Shaping a nanobody against an actinomycete response regulator

The site on this response regulator transcription factor from Actinomycetes posed a mixed chemical problem. Leucines and a phenylalanine lay among charged helical residues and loops with exposed backbone, so a nanobody had to cover greasy surface while still giving polar groups a partner. All structures and outcomes here were computed, and no binding was measured.

Target sequence: MIFGPSIARRVDALLSGGPEDLPNLPFPQLTDREREVLDLIAAGLANPQICDKLGLAVKTVGNHISSIFAKLQVADRAQAIVRARDAGLGR

Starting nanobody: QVQLQESGGGLVQPGGSLRLSCAASGSSVKLNINGWYRQAPGKQRELVAAILSSGATYYADSVKGRFTISRDNAKNTVYLQMNSLKPEDTAVYYCTAYTFLLRKAYWGQGTQVTVSS

The predicted pose of the binder on its target:
């Protein structure tokens, strides 16, 4: 499958680092690390698996999760998963 | 903190072939778009080929039918097979990648390809 010129221009813009229309970043209030953690939560990983995957200590992952819940204003992991998957994370 | 490392560049005669490799390391973040750019001295950098995670590909008109981009997910490596090389293909070739999760692009340091008789 070969994609056409308009998609190629968008790909070029994304790769070259200067697009006029940046794609919407889901959950812009999150840091990059928090976004990575949320993506893994939405993919169904437990905290130990997240620690292993990102090379982070248990306490650090816990702190990120607490911050994510606060920033997303969700009460628990299930609510965070729903929000994240609706935004396209965890795929 | 993805790191991209190119290899496989070198000197080749016109009509020859090279395969460039781009190995990704340093992060588990999914790379949704992989690409190859080239830049000849005094020229603007140009997108030569790209591959999406869906498998869809793009090639610049100047390389269609001669170059093939592919990805080996098991090795986390992207390739550019370059056949029927011409002197005008002489350039520094850069591998690149983009992740939607972080809205970040990554670039290798480049590998020189010289096509000369």
């Amino acid at each position: 499958m070969i994609f056409g010129p308009s998609i190629a221009r968008r790909v070029d813009a994304l790769l070259s680092g200067g697009p006029e229309d940046l794609p919407n970043l889901p959950f812009p209030q999150l840091t990059d690390r928090e976004r990575e953690v949320l993506d893994l939560i939405a993919a169904g990983l437990a905290n130990p698996q997240i620690c292993d995957k990102l090379g982070l200590a248990v306490k650090t992952v816990g702190n990120h999760i607490s911050s994510i819940f606060a920033k997303l204003q969700v009460a628990d992991r299930a609510q965070a998963i729903v929000r994240a998957r609706d935004a396209g994370l965890g795929r | 903190q993805v790191q991209l490392q190119e290899s496989g560049g070198g000197l080749v005669q016109p009509g020859g072939s090279l395969r460039l490799s781009c190995a990704a390391s340093g992060s588990s973040v999914k790379l949704n778009i992989n690409g190859w750019y080239r830049q000849a001295p005094g020229k603007q950098r140009e997108l030569v080929a790209a591959i999406l995670s869906s498998g869809a590909t793009y090639y610049a008109d100047s390389v269609k039918g001669r170059f093939t981009i592919s990805r080996d997910n098991a090795k986390n490596t992207v390739y550019l097979q370059m056949n029927s090389l011409k002197p005008e293909d002489t350039a520094v070739y850069y591998c690149t990648a983009y992740t939607f999760l972080l809205r970040k692009a990554y670039w290798g340091q480049g590998t020189q390809v010289t096509v000369s008789s």

Numbering runs sequentially along each chain, not by an antibody scheme. Residues belong to the nanobody unless marked as the target's. Each variant was made from the best design so far.

1. A56->G + Y58->V + R103->G + A105->S. In CDR2, A56 lay against target M1, and Y58 against target F3 and A8. In CDR3, R103 hydrogen-bonded to the target backbone at P23 and N24, while A105 touched target L15. The calculation favored this variant, and all four mutations were carried forward. S105 added a hydrogen bond to the backbone of target L15, V58 kept the tyrosine's partners, and Y59 reached target I2, while both glycines made little contact. The new contacts may have outweighed arginine's lost bonds, though no mutation was tested alone.

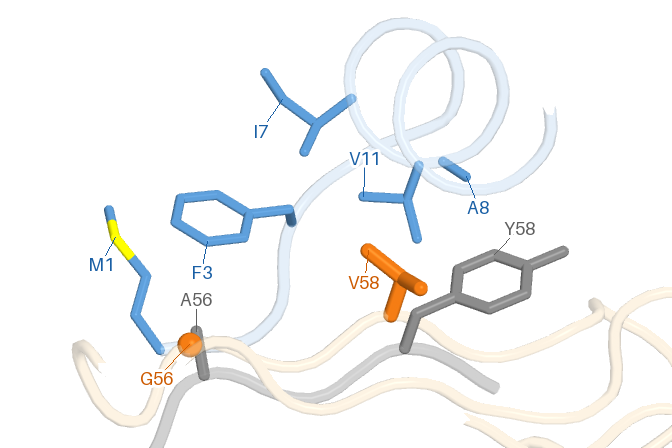
Y58->V and A56->G near target M1, F3 and A8, with old side chains gray, new ones orange and target residues blue. The close-ups each come from a single predicted structure, whose polar contacts are dashed; only those that persist from model to model count as bonds in the text.

2. G35->P + A50->S + L52->Q + Y59->A. G35 in CDR1 and A50 and L52 in CDR2 only grazed the target's F3, V11 and L15 patch, while Y59 rested on target I2. The variant was strongly disfavored, with no reliable binding pose. Proline may have distorted its strand, or the polar replacements may have suited the greasy patch poorly.

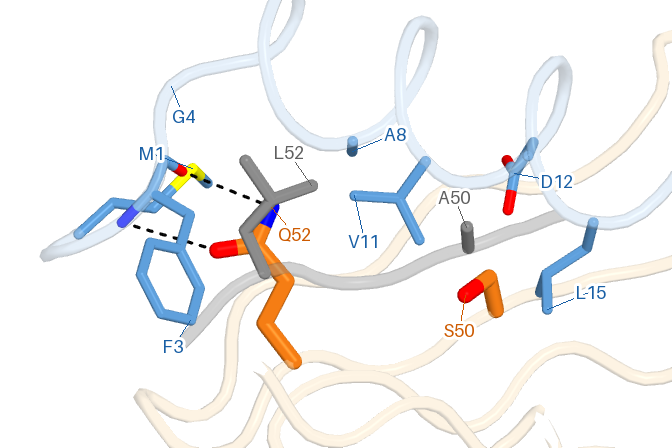
L52->Q and A50->S beside target F3, V11 and L15.

3. S28->A + S105->K. S28 in CDR1 touched target K53, and S105 bonded to the backbone of target L15. This pair was favored by the calculation and became the best design so far. K105 hydrogen-bonded to the target backbone at L14, L15 and G17 and lay against target L15 and L22, while A28 nearly lost contact. V58, T96 and Y98 gained contacts with target I7, L15 and L22, respectively. Lysine plausibly suited this helix end, where free carbonyls can accept bonds from its amine, although its effect was not isolated.

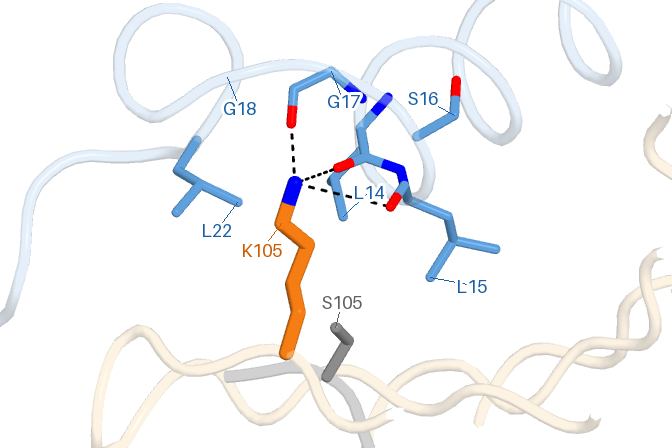
S105->K beside target L14, L15, G17 and L22.

4. T96->N + L101->M. In CDR3, T96 touched target L15, and L101 nestled among target R35, E36, D39 and L89. The calculation heavily disfavored the pair and could not place the nanobody confidently. Both mutations altered shape, and asparagine may also have been too polar beside a leucine.

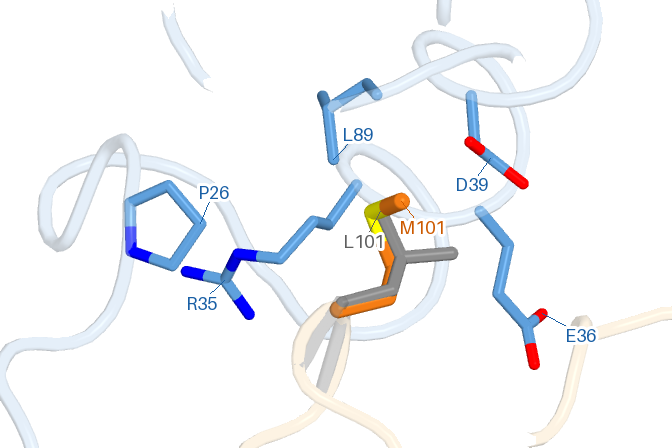
L101->M among target R35, E36, D39 and L89.

5. V29->Q + L102->I. V29 in CDR1 contacted target E36, and L102 in CDR3 contacted target D32. This variant was sharply disfavored, and its pose was uncertain. Glutamine's length or isoleucine's branch near the backbone may have spoiled the fit along this helix.

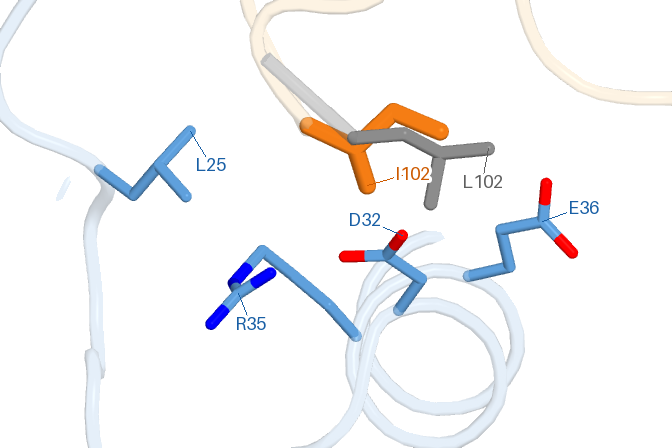
L102->I near target D32, R35 and E36.

6. Y98->A + G103->S. The ring of Y98 in CDR3 covered target L14, L22 and P23, whereas G103 skimmed target L22 and L25. The calculation disfavored the changes by a wide margin. A98 only brushed target L15, S103 found no steady partner, and V29 lost its contact with target E36. Removing the ring probably left a hydrophobic gap.

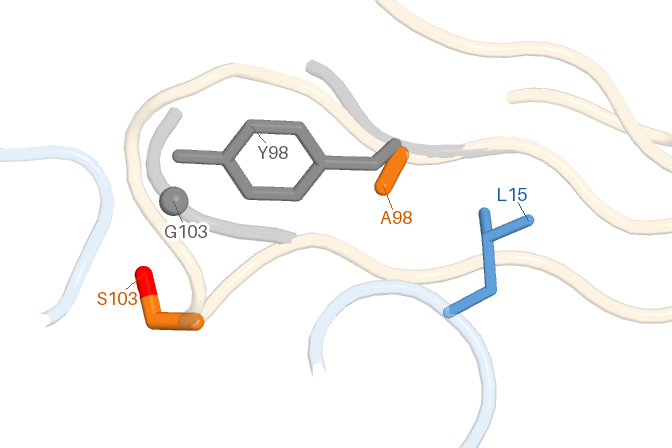
Y98->A and G103->S near target L15, with the earlier binder overlaid on the new pose.

7. S27->N + L52->I. S27 in CDR1 was marginally in contact with target E36, as was L52 with target F3 and V11. The result was strongly disfavored and lacked a dependable pose. Such faint original contacts did not explain the drop.

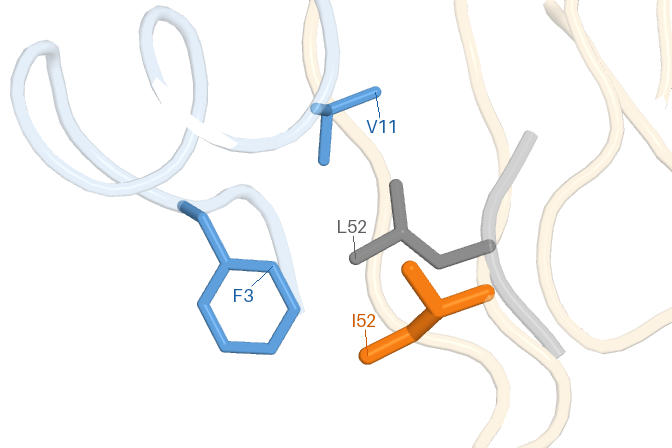
L52->I beside target F3 and V11.

8. V29->I + T57->S + F100->M + L102->V. V29, F100 and L102 touched target E36, P26 and D32, respectively, while the backbone of T57 in CDR2 paired with that of target M1 and F3. The calculation greatly disfavored the set, yielding no convincing complex. Serine retains the backbone groups but supports an extended strand less well than threonine, one possible cause among several.

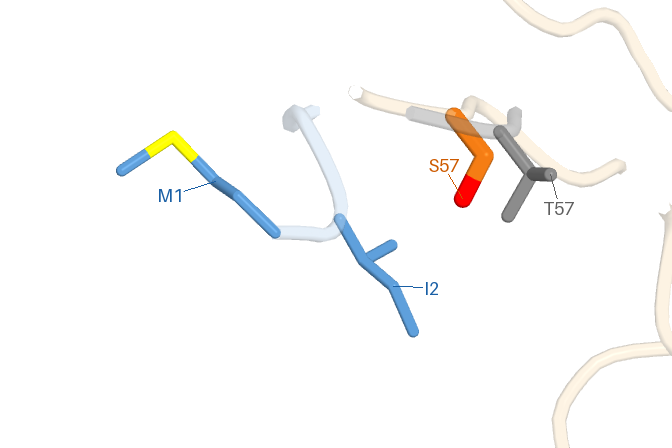
T57->S beside target M1 and I2.

9. V58->F + F100->N + G103->R + K105->S. V58 sat against target F3, I7 and A8, and F100 against target P26. G103 made little contact, and K105 bonded to the helix end around target L15. This combination was heavily disfavored. R103 regained its bonds to target P23 and N24, but S105 bonded only to target L15, F58 missed target I7, and N100 left target P26. The restored arginine apparently could not offset those losses.

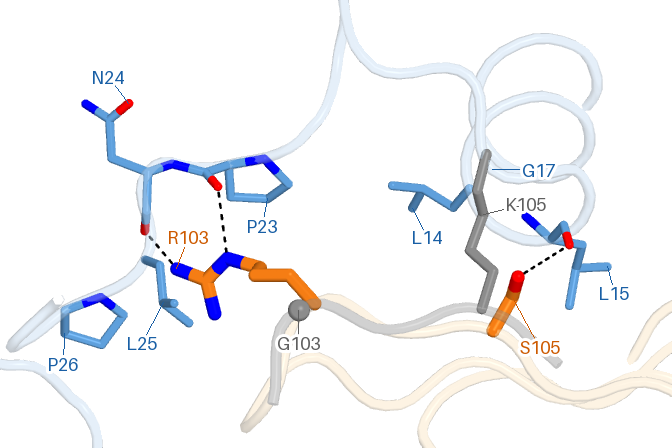
K105->S and G103->R near target L15, P23 and N24.

10. L52->N + L101->Q + L102->Q + K104->R. L52 lay at the interface's edge, L101 and L102 leaned on the target helix from D32 to D39, and K104 formed a salt bridge with target D32. The variant was strongly disfavored by the calculation, and no trustworthy pose emerged. Charged side chains also present carbon surface, which leucine may have covered better than glutamine.

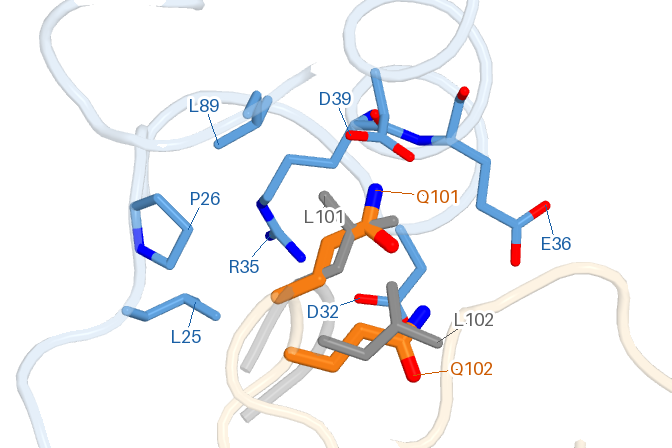
L101->Q and L102->Q near target D32, R35 and D39, overlaid on the earlier design's pose.

11. V58->W + K105->Y. V58 contacted target F3, I7 and A8, while K105 bonded to the target backbone at L14, L15 and G17. The calculation sharply disfavored these aromatics. W58 lost target I7, and Y105 lay along target L15 to G17 without hydrogen bonds. Framework W107 gained a bond to target L15, but that and the added bulk seemed a poor exchange.

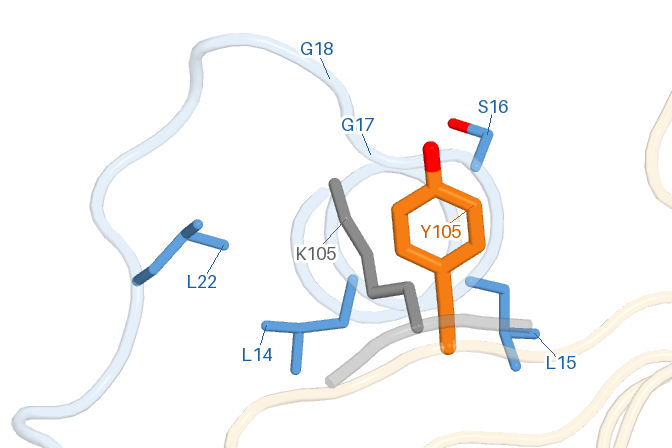
K105->Y beside target L15, S16 and G17.

12. I33->L + F100->G. I33 in CDR1 pressed on target L14 and L15, and F100 on target P26. The pair was greatly disfavored, leaving the pose unresolved. Glycine removed a ring suited to stacking on proline and may have loosened CDR3, though leucine's different branching could also have mattered.

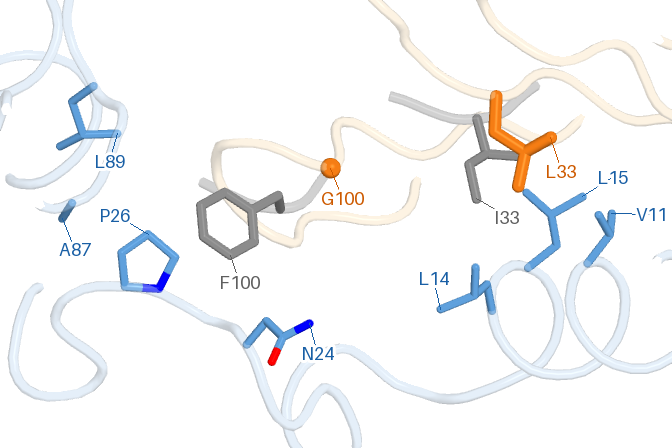
I33->L and F100->G near target L14, L15 and P26.

13. V58->R + L101->R. V58 occupied the nonpolar patch around target F3, and L101 lay by target R35, E36, D39 and L89. The calculation strongly disfavored the arginines and gave no reliable placement. Despite the acids near position 101, long charged side chains probably fitted poorly at one or both sites.

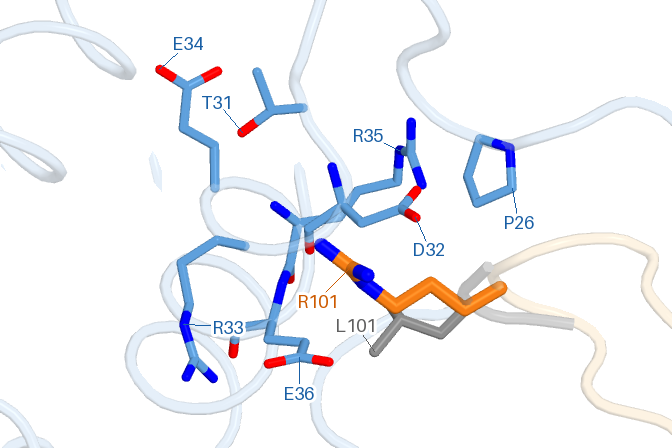
L101->R near target D32, R35 and E36, overlaid on the earlier design's pose.

14. V58->F + K105->I. V58 touched target F3, I7 and A8, and K105 bonded to the backbone around target L15. This variant was disfavored by a large margin, with no clear pose. Isoleucine's side chain cannot donate hydrogen bonds, and phenylalanine may have been too bulky.

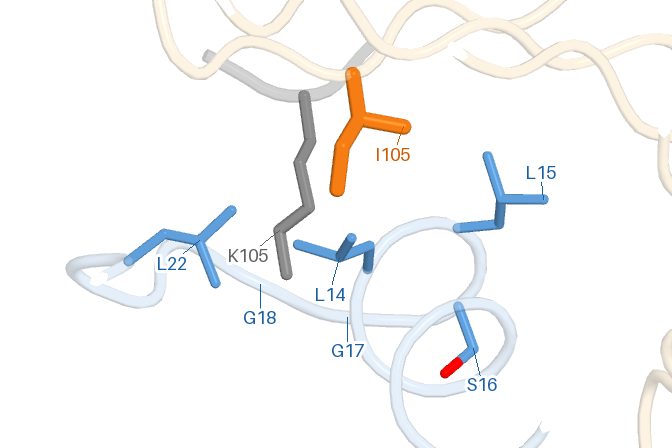
K105->I beside target L14, L15 and G17.

15. G56->D + Y98->F. G56 grazed target M1 and F3, while Y98 covered target L14, L22 and P23. The calculation disfavored the pair, though less severely than the preceding variant. F98 kept the same partners, D56 scarcely reached target M1, and W107 gained contact with target S16, but K105 lost its bond to target L14. That loss, the missing hydroxyl or the added charge could have been responsible.

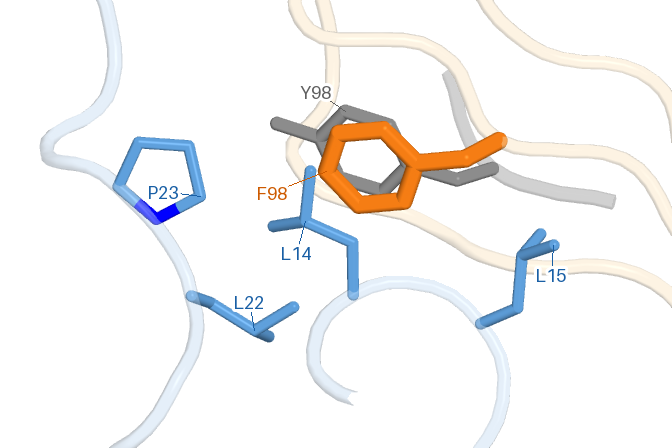
Y98->F among target L14, L22 and P23.

16. G56->S + L102->S. G56 lightly touched target M1 and F3, and L102 rested on target D32. The two serines were heavily disfavored, and the complex could not be modelled confidently. Losing leucine's packing surface was a plausible cause.

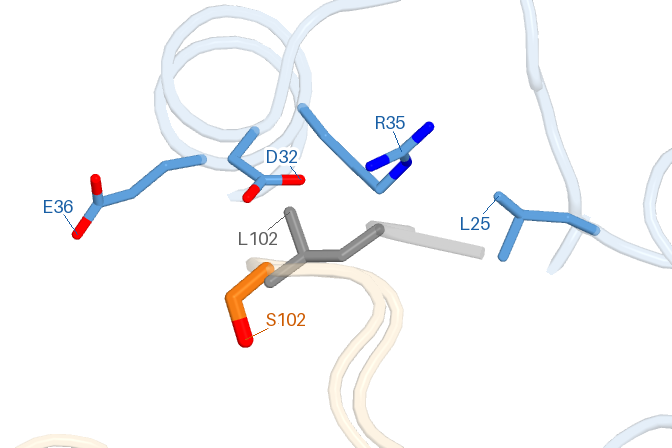
L102->S near target L25, D32 and R35.

17. A28->S + N32->D + V58->H + K105->S. In CDR1, A28 brushed target K53, and N32 had no steady partner. V58 lay on the patch around target F3, and K105 bonded to the helix end at target L15. The calculation strongly disfavored this set, without settling on a pose. Serine's short reach at 105 and a polar ring at 58 may both have contributed.

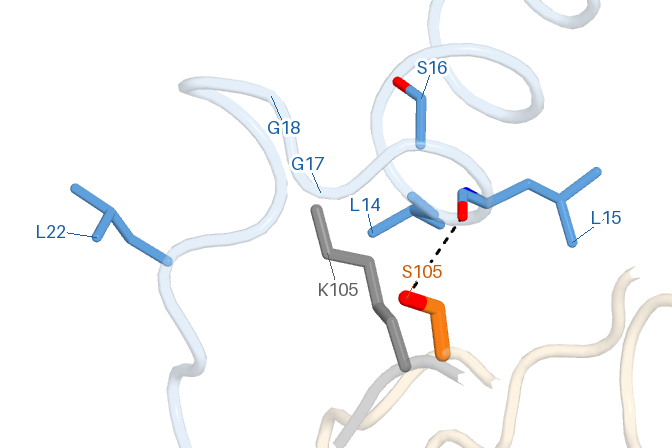
K105->S beside target L14, L15 and G17.

The best design overall was variant 3, which differed from the start by S28->A + A56->G + Y58->V + R103->G + A105->K. The calculation strongly favored it over the starting nanobody, although its predicted interface was only moderately confident.

Final nanobody: QVQLQESGGGLVQPGGSLRLSCAASGSAVKLNINGWYRQAPGKQRELVAAILSSGGTVYADSVKGRFTISRDNAKNTVYLQMNSLKPEDTAVYYCTAYTFLLGKKYWGQGTQVTVSS

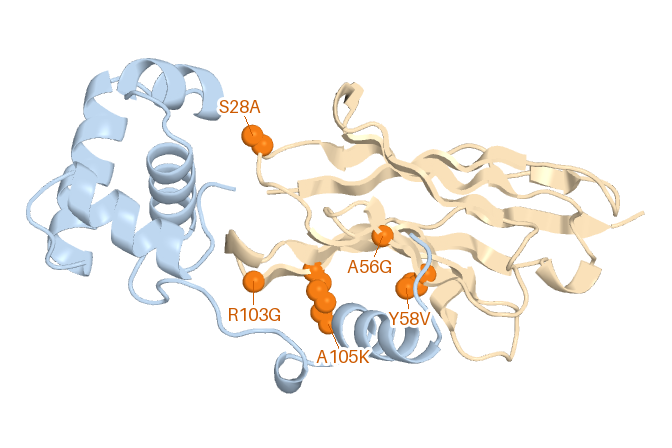
The final complex, with the target pale blue, the nanobody pale orange and side chains that differ from the start as orange spheres.

Against this target, the predictions favored closely fitted nonpolar side chains combined with hydrogen bonds to exposed backbone. I33, T96 and the Y98 ring covered the region around target L14 and L15, while a long hydrogen-bond donor, K105, reached the helix end. T57 paired with the target's N-terminal backbone, followed by a compact, nonpolar V58 and an aromatic Y59. Framework Y37 and L47, never varied, met target D12. Hydrophobic V29, L101 and L102 lined the charged helix, with F100 on target P26 and a positive K104 opposite target D32.

The predictions argued against bulky or charged residues at 58, replacing lysine at 105, removing the rings at 98 or 100, and even conservative changes to the leucines at 101 and 102. Because mutations always came in groups, these preferences remain inferences about individual positions.